**Side-chain variants of a nanobody at a basic helix of a bacterial GTPase**

The most distinctive residue of this site is Tyr106, an aromatic side chain on a target helix otherwise crowded with positive charge. Arg105, Arg109, Arg110, Lys114 and Lys117 share the surface with it, along with His113, while Glu70 and Glu120 are its acidic members. The target is a GTPase from Thermodesulfobacteriota, and the sequence shown may be only one domain of it. The binder is a nanobody, a single antibody domain that makes contact mainly through three loops, CDR1 to CDR3. Everything below, structures and outcomes alike, is computed; nothing has been measured in an assay.

Target sequence: MFKAILQEIVDQTPGATSIVLMGCDGIAVDSVFRQGTAAEETQAITVEFAAVVKELMHTTQLLSAGALKEVMVKCEQLTIVVEMLSEEYFVALLFDDEANIGKGRYLLRRDAHKLKKELE

Starting nanobody sequence: QVQLQESGGGLVQPGGSLRLSCAASGDIFEIDYMGWYRQAPGHQRELVAVKFSDGDAYYTESVKGRFTISRDNARKMVYLQMNSLKPEDTAVYYCNAEILLRSSRSGDYYDYWGQGTQVTVSS

The two are predicted to dock like this:
């Protein structure tokens, strides 16, 4: 269910290395890693990243800015795009090549309702 | 139920312009995104542009700077202004929308498609 949706997003997004559906509590629901990706290391990093997402959610509440919708972190060697699914879940798409970030972002938004439905 | 009706296709010379329109009607509570896909003979259907309800948009790389998508949420319309048309833009263009029905009990959104409108760019 989740695996197939996540796999399609990675397959359609050249430059994406992995995608993780995660609870804001740091518990991964499902993930897909492109061959050659250090899966255990990536998963550990995304657990740490869940805490950052929670802090961003808290900050947006303090600012009265409404619900957090998306996060993008661009680094020299890695880009992470996060689409919030709810107050409890998000999906993160990781890239080692920035050429197709826009396509990845679109696919996350397009498929968000499918992922939300499966979490219910 | 739900209908998506395209209009505005036709024959145009290279460098010319066309404006596509799509109207959504029927048992509609909410539309998340509306957009356009296209399909040339012998090719897979591909995304052209999409407009989300919050105003965000995405364009496939080959049309950036030439095409502009716009949306009228109140009238449930999406438009595609296509400028600087090239022969490789020749295709059937399909309107696509993700819609929550008024009658929905589950809150599920579904994808709907129009019948398509032909765009031909030739000298």
């Amino acid at each position: 269910m989740f695996k197939a949706i996540l796999q399609e997003i990675v397959d359609q997004t050249p430059g994406a290395t992995s995608i993780v559906l995660m609870g804001c509590d740091g518990i991964a629901v499902d993930s897909v890693f492109r061959q050659g990706t250090a899966a255990e290391e990536t998963q550990a990093i995304t657990v740490e990243f869940a805490a950052v997402v929670k802090e961003l959610m808290h900050t947006t509440q303090l600012l009265s800015a409404g619900a957090l919708k998306e996060v993008m972190v661009k680094c020299e060697q890695l880009t992470i795009v996060v689409e919030m699914l709810s107050e409890e879940y998000f999906v993160a798409l990781l890239f080692d090549d920035e050429a197709n970030i826009g396509k990845g972002r679109y696919l996350l938004r397009r498929d968000a309702h499918k992922l939300k439905k499966e979490l219910e | 139920q739900v209908q998506l009706q395209e209009s505005g296709g036709g024959l145009v010379q290279p460098g010319g312009s066309l404006r596509l329109s799509c109207a959504a009607s029927g048992d509609i509570f909410e539309i998340d995104y509306m957009g356009w896909y296209r399909q040339a003979p012998g090719h897979q259907r591909e995304l052209v542009a999409v407009k989300f309800s919050d105003g965000d948009a995405y364009y496939t790389e080959s049309v950036k700077g030439r095409f502009t998508i716009s949306r009228d949420n109140a009238r449930k319309m999406v438009y595609l202004q296509m400028n600087s048309l090239k022969p490789e833009d020749t295709a059937v263009y399909y309107c696509n929308a993700e819609i929550l029905l008024r009658s929905s009990r589950s809150g599920d959104y579904y994808d709907y498609w129009g019948q398509g409108t032909q765009v031909t760019v030739s000298s």

Residues are numbered sequentially along each chain. In the starting model, the binder's Val50, Phe52 and Tyr58 in CDR2 pack against the target's Tyr106, as does framework Leu47, while framework Tyr37 hydrogen-bonds to it. Asp54 and Asp56, also in CDR2, form salt bridges with basic target residues. Asp32 and Tyr33 in CDR1 reach His113 and Arg110, and Asp108 and Tyr109 in CDR3 reach Lys117 and His113. This design is the first baseline; each variant is compared with the baseline of its moment and replaces it only if it is predicted to bind better.

1. The first variant places isoleucine in place of Tyr58. In the baseline this CDR2 tyrosine packs against the target's Gly102, Lys103 and Tyr106. The mutation is predicted to weaken binding, and the baseline stands. The model gives no reliable placement for the isoleucine variant, so no new contacts can be read; a likely reason is the loss of the aromatic ring that faces Tyr106.

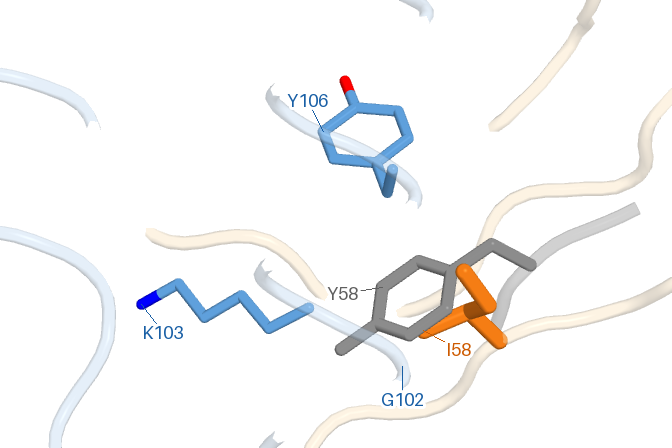
Tyr58 of the starting binder (gray) and isoleucine in its place (orange), with target residues Gly102, Lys103 and Tyr106 in blue. Dashes in these pictures mark polar contacts in a single prediction; some don't hold up in repeat predictions, and the text doesn't count them.

2. The same position now receives leucine in place of Tyr58, again removing a side chain that lies against Gly102, Lys103 and Tyr106. This variant too is predicted to weaken binding, and the baseline is unchanged. Its pose is also uncertain. Leucine, like isoleucine, is greasy but not aromatic, which probably leaves Tyr106 with a poorer partner.

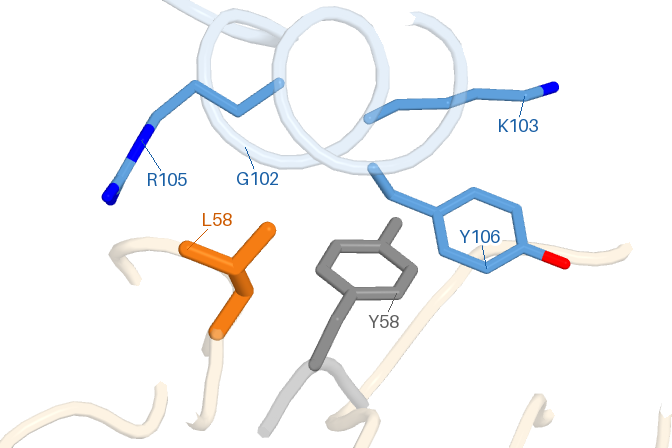
Leucine in place of Tyr58, shown with target residues Gly102, Lys103, Arg105 and Tyr106.

3. Phenylalanine in place of Asp56 exchanges a charged CDR2 side chain for an aromatic one. Asp56 forms salt bridges with the target's Arg105 and Arg109 but also sits near Glu70, a like charge. The mutation is predicted to strengthen binding and becomes the new baseline. Phe56 packs on Arg105 and Tyr106, while Asp54 loses its salt bridge with Lys69 and keeps the one with Arg109. Aromatic packing, together with relief from Glu70, may outweigh the lost charge pairs.

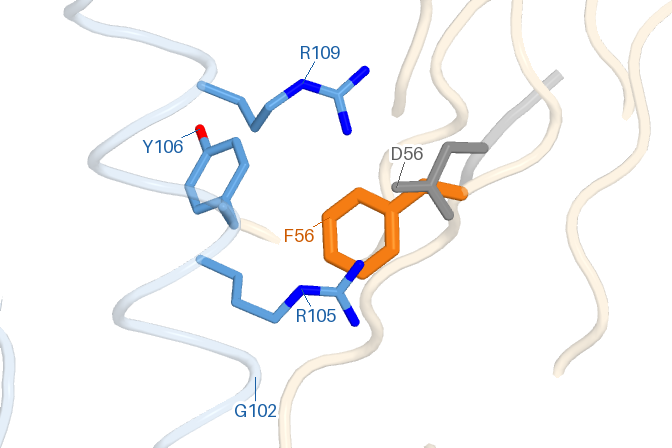
Phenylalanine in place of Asp56, shown with target residues Gly102, Arg105, Tyr106 and Arg109.

4. Glutamate in place of Asp54 keeps the negative charge and lengthens the side chain. In the baseline, Asp54 of CDR2 holds a salt bridge with the target's Arg109. The variant is predicted to weaken binding and is set aside. Glu54 still pairs with Arg109, so the listed contacts do not explain the loss; the extra length may simply fit less well.

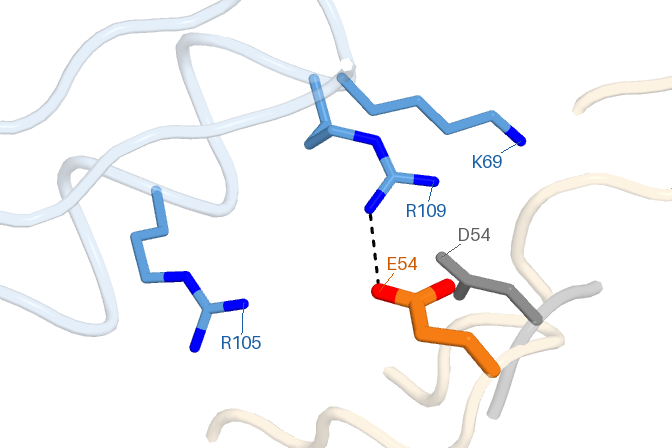
Glutamate in place of Asp54, shown with target residues Lys69, Arg105 and Arg109.

5. In CDR1, threonine in place of Tyr33 trades a large aromatic side chain for a small polar one. Tyr33 packs on the target's Arg110. Binding is predicted to weaken, so the baseline is retained. Thr33 makes no lasting contact with the target, presumably because it is too small to replace the tyrosine's surface.

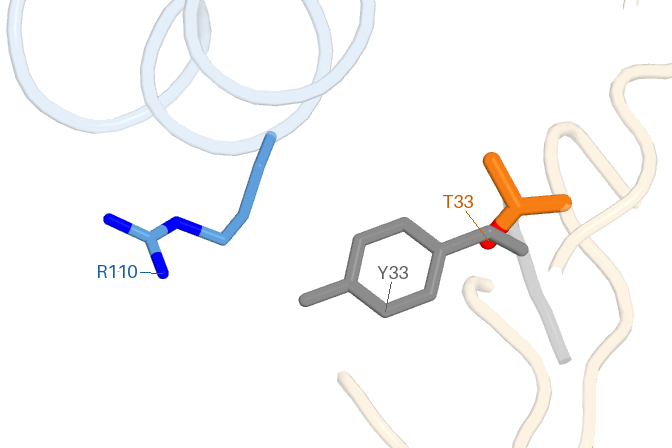
Threonine in place of Tyr33, shown with target residue Arg110.

6. Aspartate in place of Tyr33 offers a negative charge where the baseline tyrosine packs on the positively charged Arg110. This mutation is also predicted to weaken binding and is not kept. Asp33 finds no stable partner on the target, and the packing of the binder's Asp108 on Lys117 disappears as well. Opposite charge alone apparently does not make up for the missing aromatic bulk.

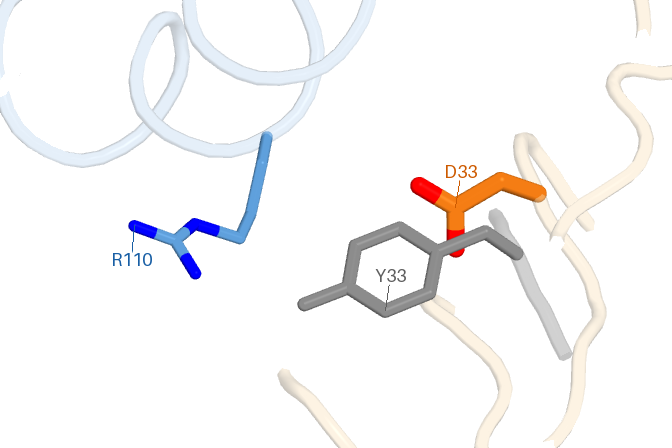
Aspartate in place of Tyr33, shown with target residue Arg110.

7. Tyrosine in place of Phe52 adds a single hydroxyl group to a CDR2 ring that packs on the target's Tyr106 and Arg109. The variant is predicted to weaken binding severely, and the baseline stays as it is. No trustworthy pose emerges, so the fate of these contacts is unknown. The added polar group may be poorly tolerated where the phenylalanine packs.

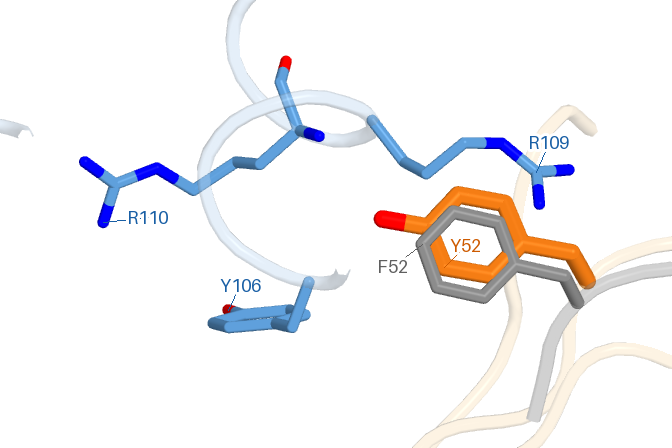
Tyrosine in place of Phe52, shown with target residues Tyr106, Arg109 and Arg110.

8. Glutamine in place of Asp54 removes the charge from the residue that forms a salt bridge with Arg109. This, too, is predicted to weaken binding by a large margin, and the baseline does not move. The variant's placement is not confident. Glutamine is polar but neutral, so it cannot restore the charge pair, a probable contributor to the loss.

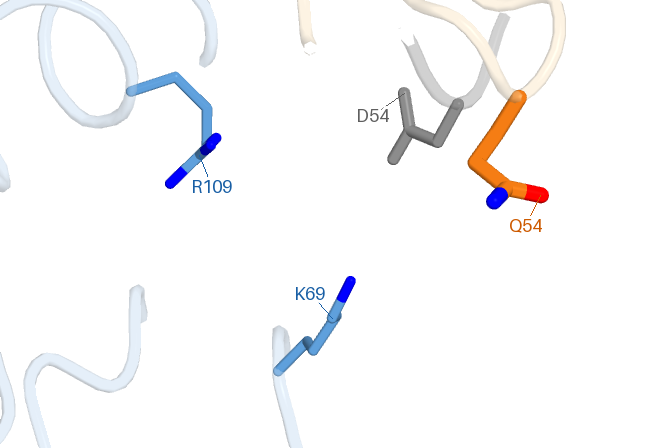
Glutamine in place of Asp54, shown with target residues Lys69 and Arg109.

9. Tryptophan in place of Phe56 enlarges the aromatic side chain that packs on the target's Arg105 and Tyr106. The mutation is predicted to strengthen binding, and the baseline now carries Trp56. The new side chain keeps both contacts and adds Arg109, while the binder's Asp32 now also packs on His113. The broader aromatic surface is a plausible source of the gain.

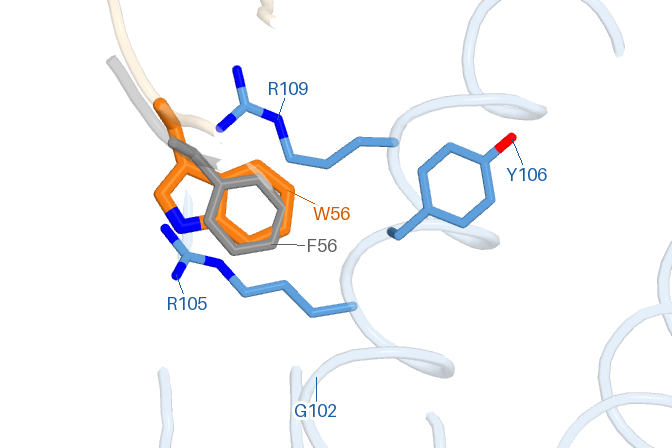
Tryptophan in place of Phe56, shown with target residues Gly102, Arg105, Tyr106 and Arg109.

10. In CDR3, tyrosine in place of Asp108 replaces a small acidic side chain with a large aromatic one. Asp108 packs on the target's Lys117. The variant is predicted to weaken binding, leaving the baseline in place. Tyr108 still packs on Lys117, so contact as such is preserved; what is missing is the negative charge that complements the lysine, which may account for the difference.

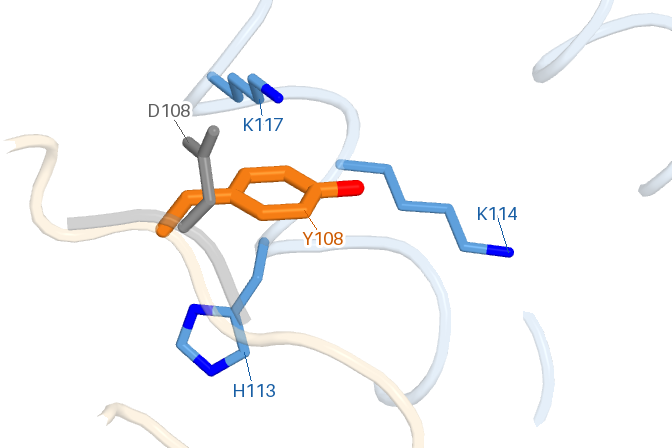
Tyrosine in place of Asp108, shown with target residues His113, Lys114 and Lys117.

11. Lysine in place of Tyr58 puts a positive charge where the baseline tyrosine packs on Gly102, Lys103 and Tyr106. Binding is predicted to weaken greatly, and the baseline is kept. The model does not commit to a pose. Besides lacking an aromatic ring, the new lysine would probably meet repulsion from the basic surface around Lys103.

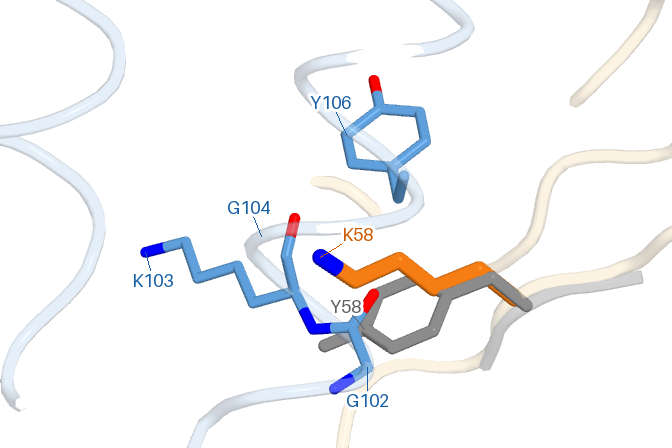
Lysine in place of Tyr58, laid onto the earlier design's pose, with target residues Gly102, Lys103, Gly104 and Tyr106.

12. Tryptophan in place of Phe52 enlarges the CDR2 aromatic that packs on Tyr106 and Arg109. The variant is predicted to weaken binding and is not adopted. Trp52 retains both contacts, but Asp32 of the binder no longer packs on His113. Extra bulk at position 52 may therefore be paid for elsewhere in the interface.

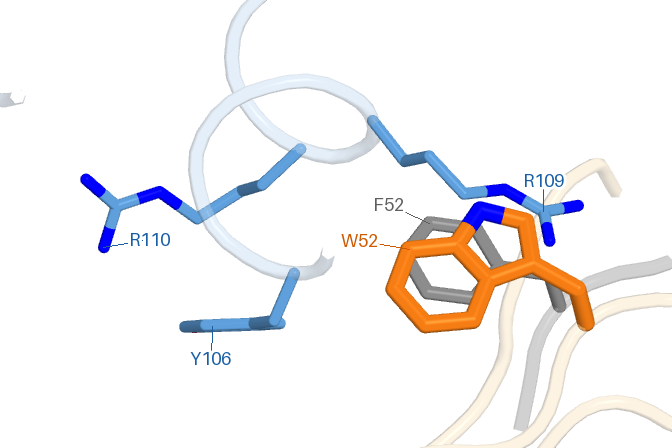
Tryptophan in place of Phe52, shown with target residues Tyr106, Arg109 and Arg110.

13. Leucine in place of Tyr58 returns, this time beside Trp56. The tyrosine still packs on Gly102, Lys103 and Tyr106. The mutation is predicted to weaken binding, now heavily, and the baseline holds. Once more the pose is unreliable. Trp56 evidently does not compensate for the change, which again fits a need for an aromatic side chain at position 58.

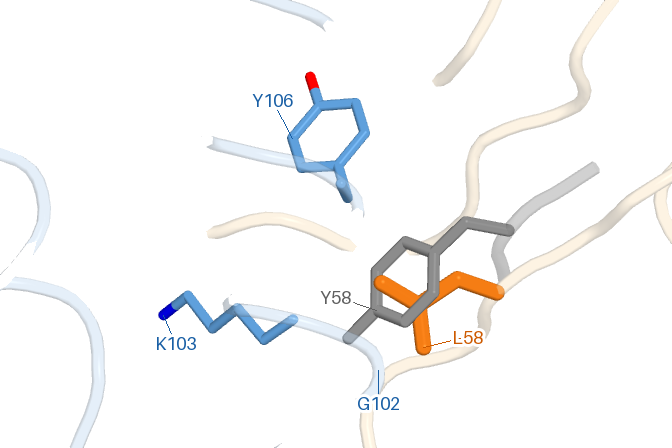
Leucine in place of Tyr58 in the Trp56 background, shown with target residues Gly102, Lys103 and Tyr106.

14. Glutamate in place of Asp54 is also revisited with Trp56 present; the aspartate pairs with Arg109 as before. The variant is predicted to weaken binding, and the baseline remains. Glu54 preserves that salt bridge, and Asp32 gains one with Arg109 while giving up its packing on His113. The tally of charge pairs thus fails to explain the result, though the longer side chain may disturb the local arrangement.

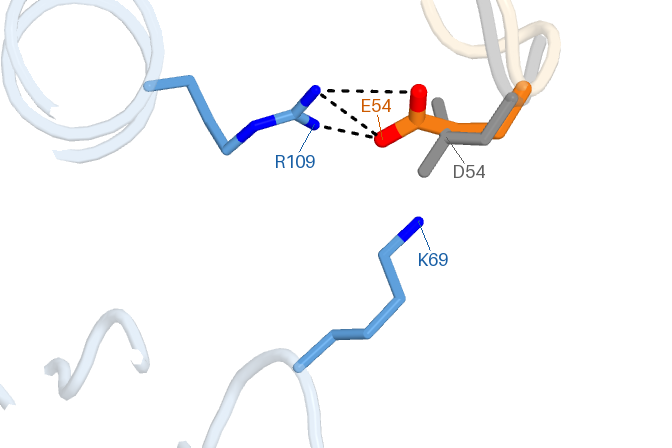
Glutamate in place of Asp54 in the Trp56 background, shown with target residues Lys69 and Arg109.

15. Isoleucine in place of Val50 makes a small hydrophobic CDR2 side chain slightly larger. Val50 packs on the target's Tyr106. The mutation is predicted to strengthen binding and enters the baseline. Ile50 keeps the contact with Tyr106, whereas Phe52 gives up its own and retains only Arg109. The additional hydrophobic surface may favor the tyrosine enough to offset that loss.

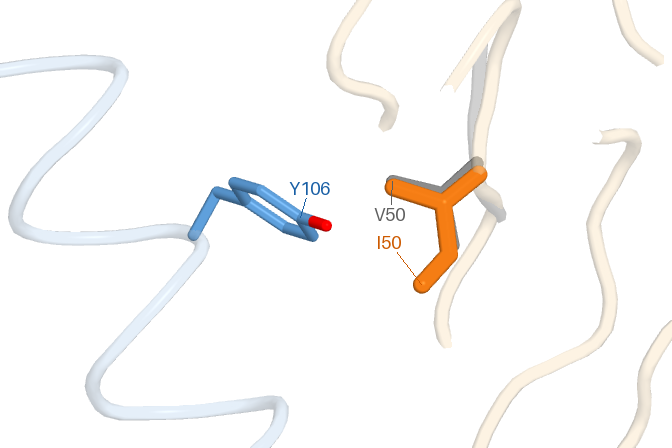
Isoleucine in place of Val50, shown with target residue Tyr106.

16. Glutamine in place of Trp56 substitutes a neutral polar side chain for the aromatic that packs on Arg105, Tyr106 and Arg109. The variant is predicted to weaken binding drastically, and Trp56 stays in the baseline. No dependable pose is obtained. Glutamine offers neither an aromatic surface nor a charge, which probably leaves it little to give these three residues.

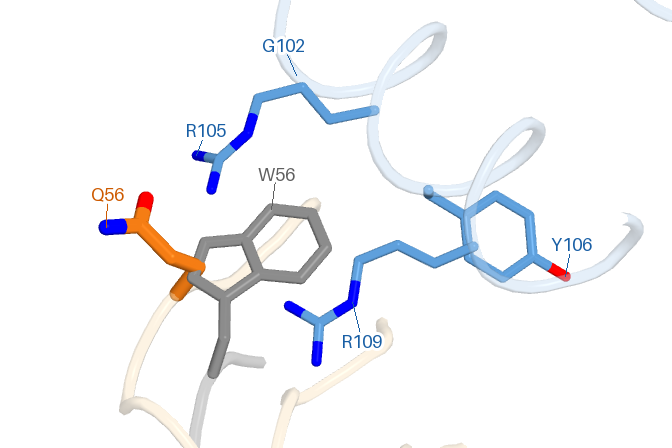
Glutamine in place of Trp56, shown with target residues Gly102, Arg105, Tyr106 and Arg109.

17. Tyrosine in place of Phe52 is examined again now that Ile50 is present and Phe52 packs only on Arg109. The outcome is predicted to be much weaker binding, so the baseline is untouched. The pose is again uncertain. As before, the added hydroxyl is the only chemical change, and its polarity is the likely difficulty.

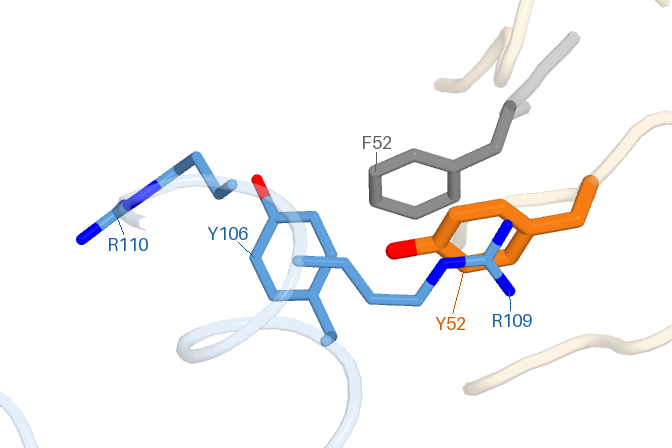
Tyrosine in place of Phe52 in the Ile50 background, shown with target residues Tyr106, Arg109 and Arg110.

18. Glutamate in place of Asp32 lengthens an acidic CDR1 side chain that both hydrogen-bonds to and packs on the target's His113. The mutation is predicted to strengthen binding and is carried into the baseline. Glu32 still packs on His113, but the hydrogen bond is no longer seen, so the contacts at this position do not account for the gain. The longer reach of glutamate may help in a way they do not capture.

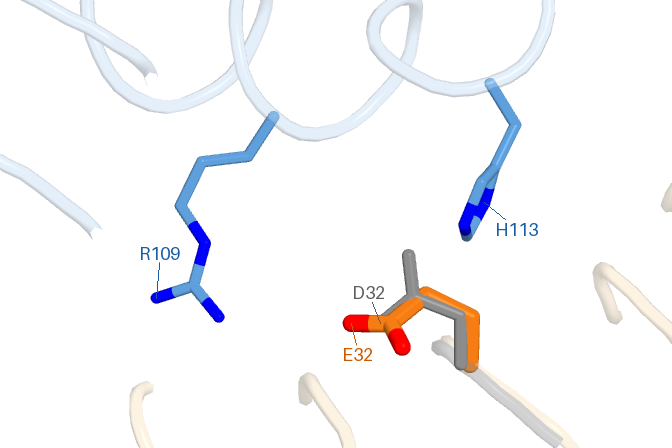
Glutamate in place of Asp32, shown with target residues Arg109 and His113.

The best design is this last baseline, which carries Glu32, Ile50 and Trp56 and is predicted to bind far more strongly than the starting nanobody.

Final nanobody sequence: QVQLQESGGGLVQPGGSLRLSCAASGDIFEIEYMGWYRQAPGHQRELVAIKFSDGWAYYTESVKGRFTISRDNARKMVYLQMNSLKPEDTAVYYCNAEILLRSSRSGDYYDYWGQGTQVTVSS

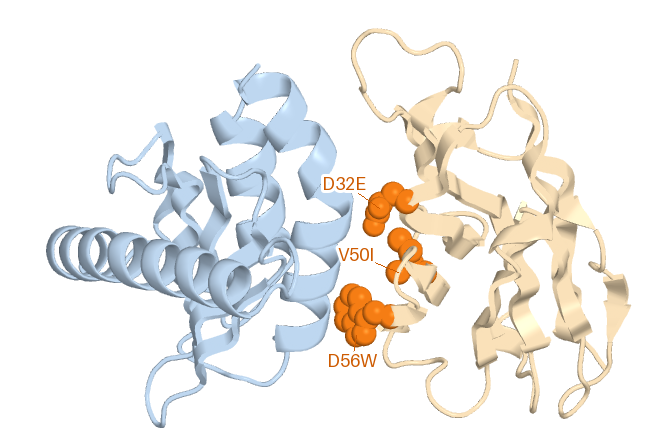
The whole final complex, with the target in pale blue, the binder in pale orange and the side chains that differ from the start as orange spheres.

What this target appears to want is an aromatic and hydrophobic center with acidic residues around it. The predictions favor tyrosine at position 58, against Gly102, Lys103 and Tyr106; aliphatic residues and lysine all fare worse there. At position 56 they favor a large aromatic, tryptophan over phenylalanine, across Arg105, Tyr106 and Arg109, and disfavor neutral glutamine. Position 52 suits phenylalanine, with neither an added hydroxyl nor more bulk, and position 50 favors isoleucine over valine against Tyr106.

Around this center, acidic side chains suit the basic helix, but their length matters. Aspartate is preferred at position 54, where it pairs with Arg109, and glutamate at position 32, near His113, though the contacts explain neither preference. Aspartate at position 108 is favored over tyrosine beside Lys117. Charge is not a universal answer, however: position 33 favors tyrosine against Arg110 over both aspartate and threonine. The final model also shows Glu98 and Asp111 of CDR3 contacting His113 and Lys114, but no variant tests them, so their value remains open.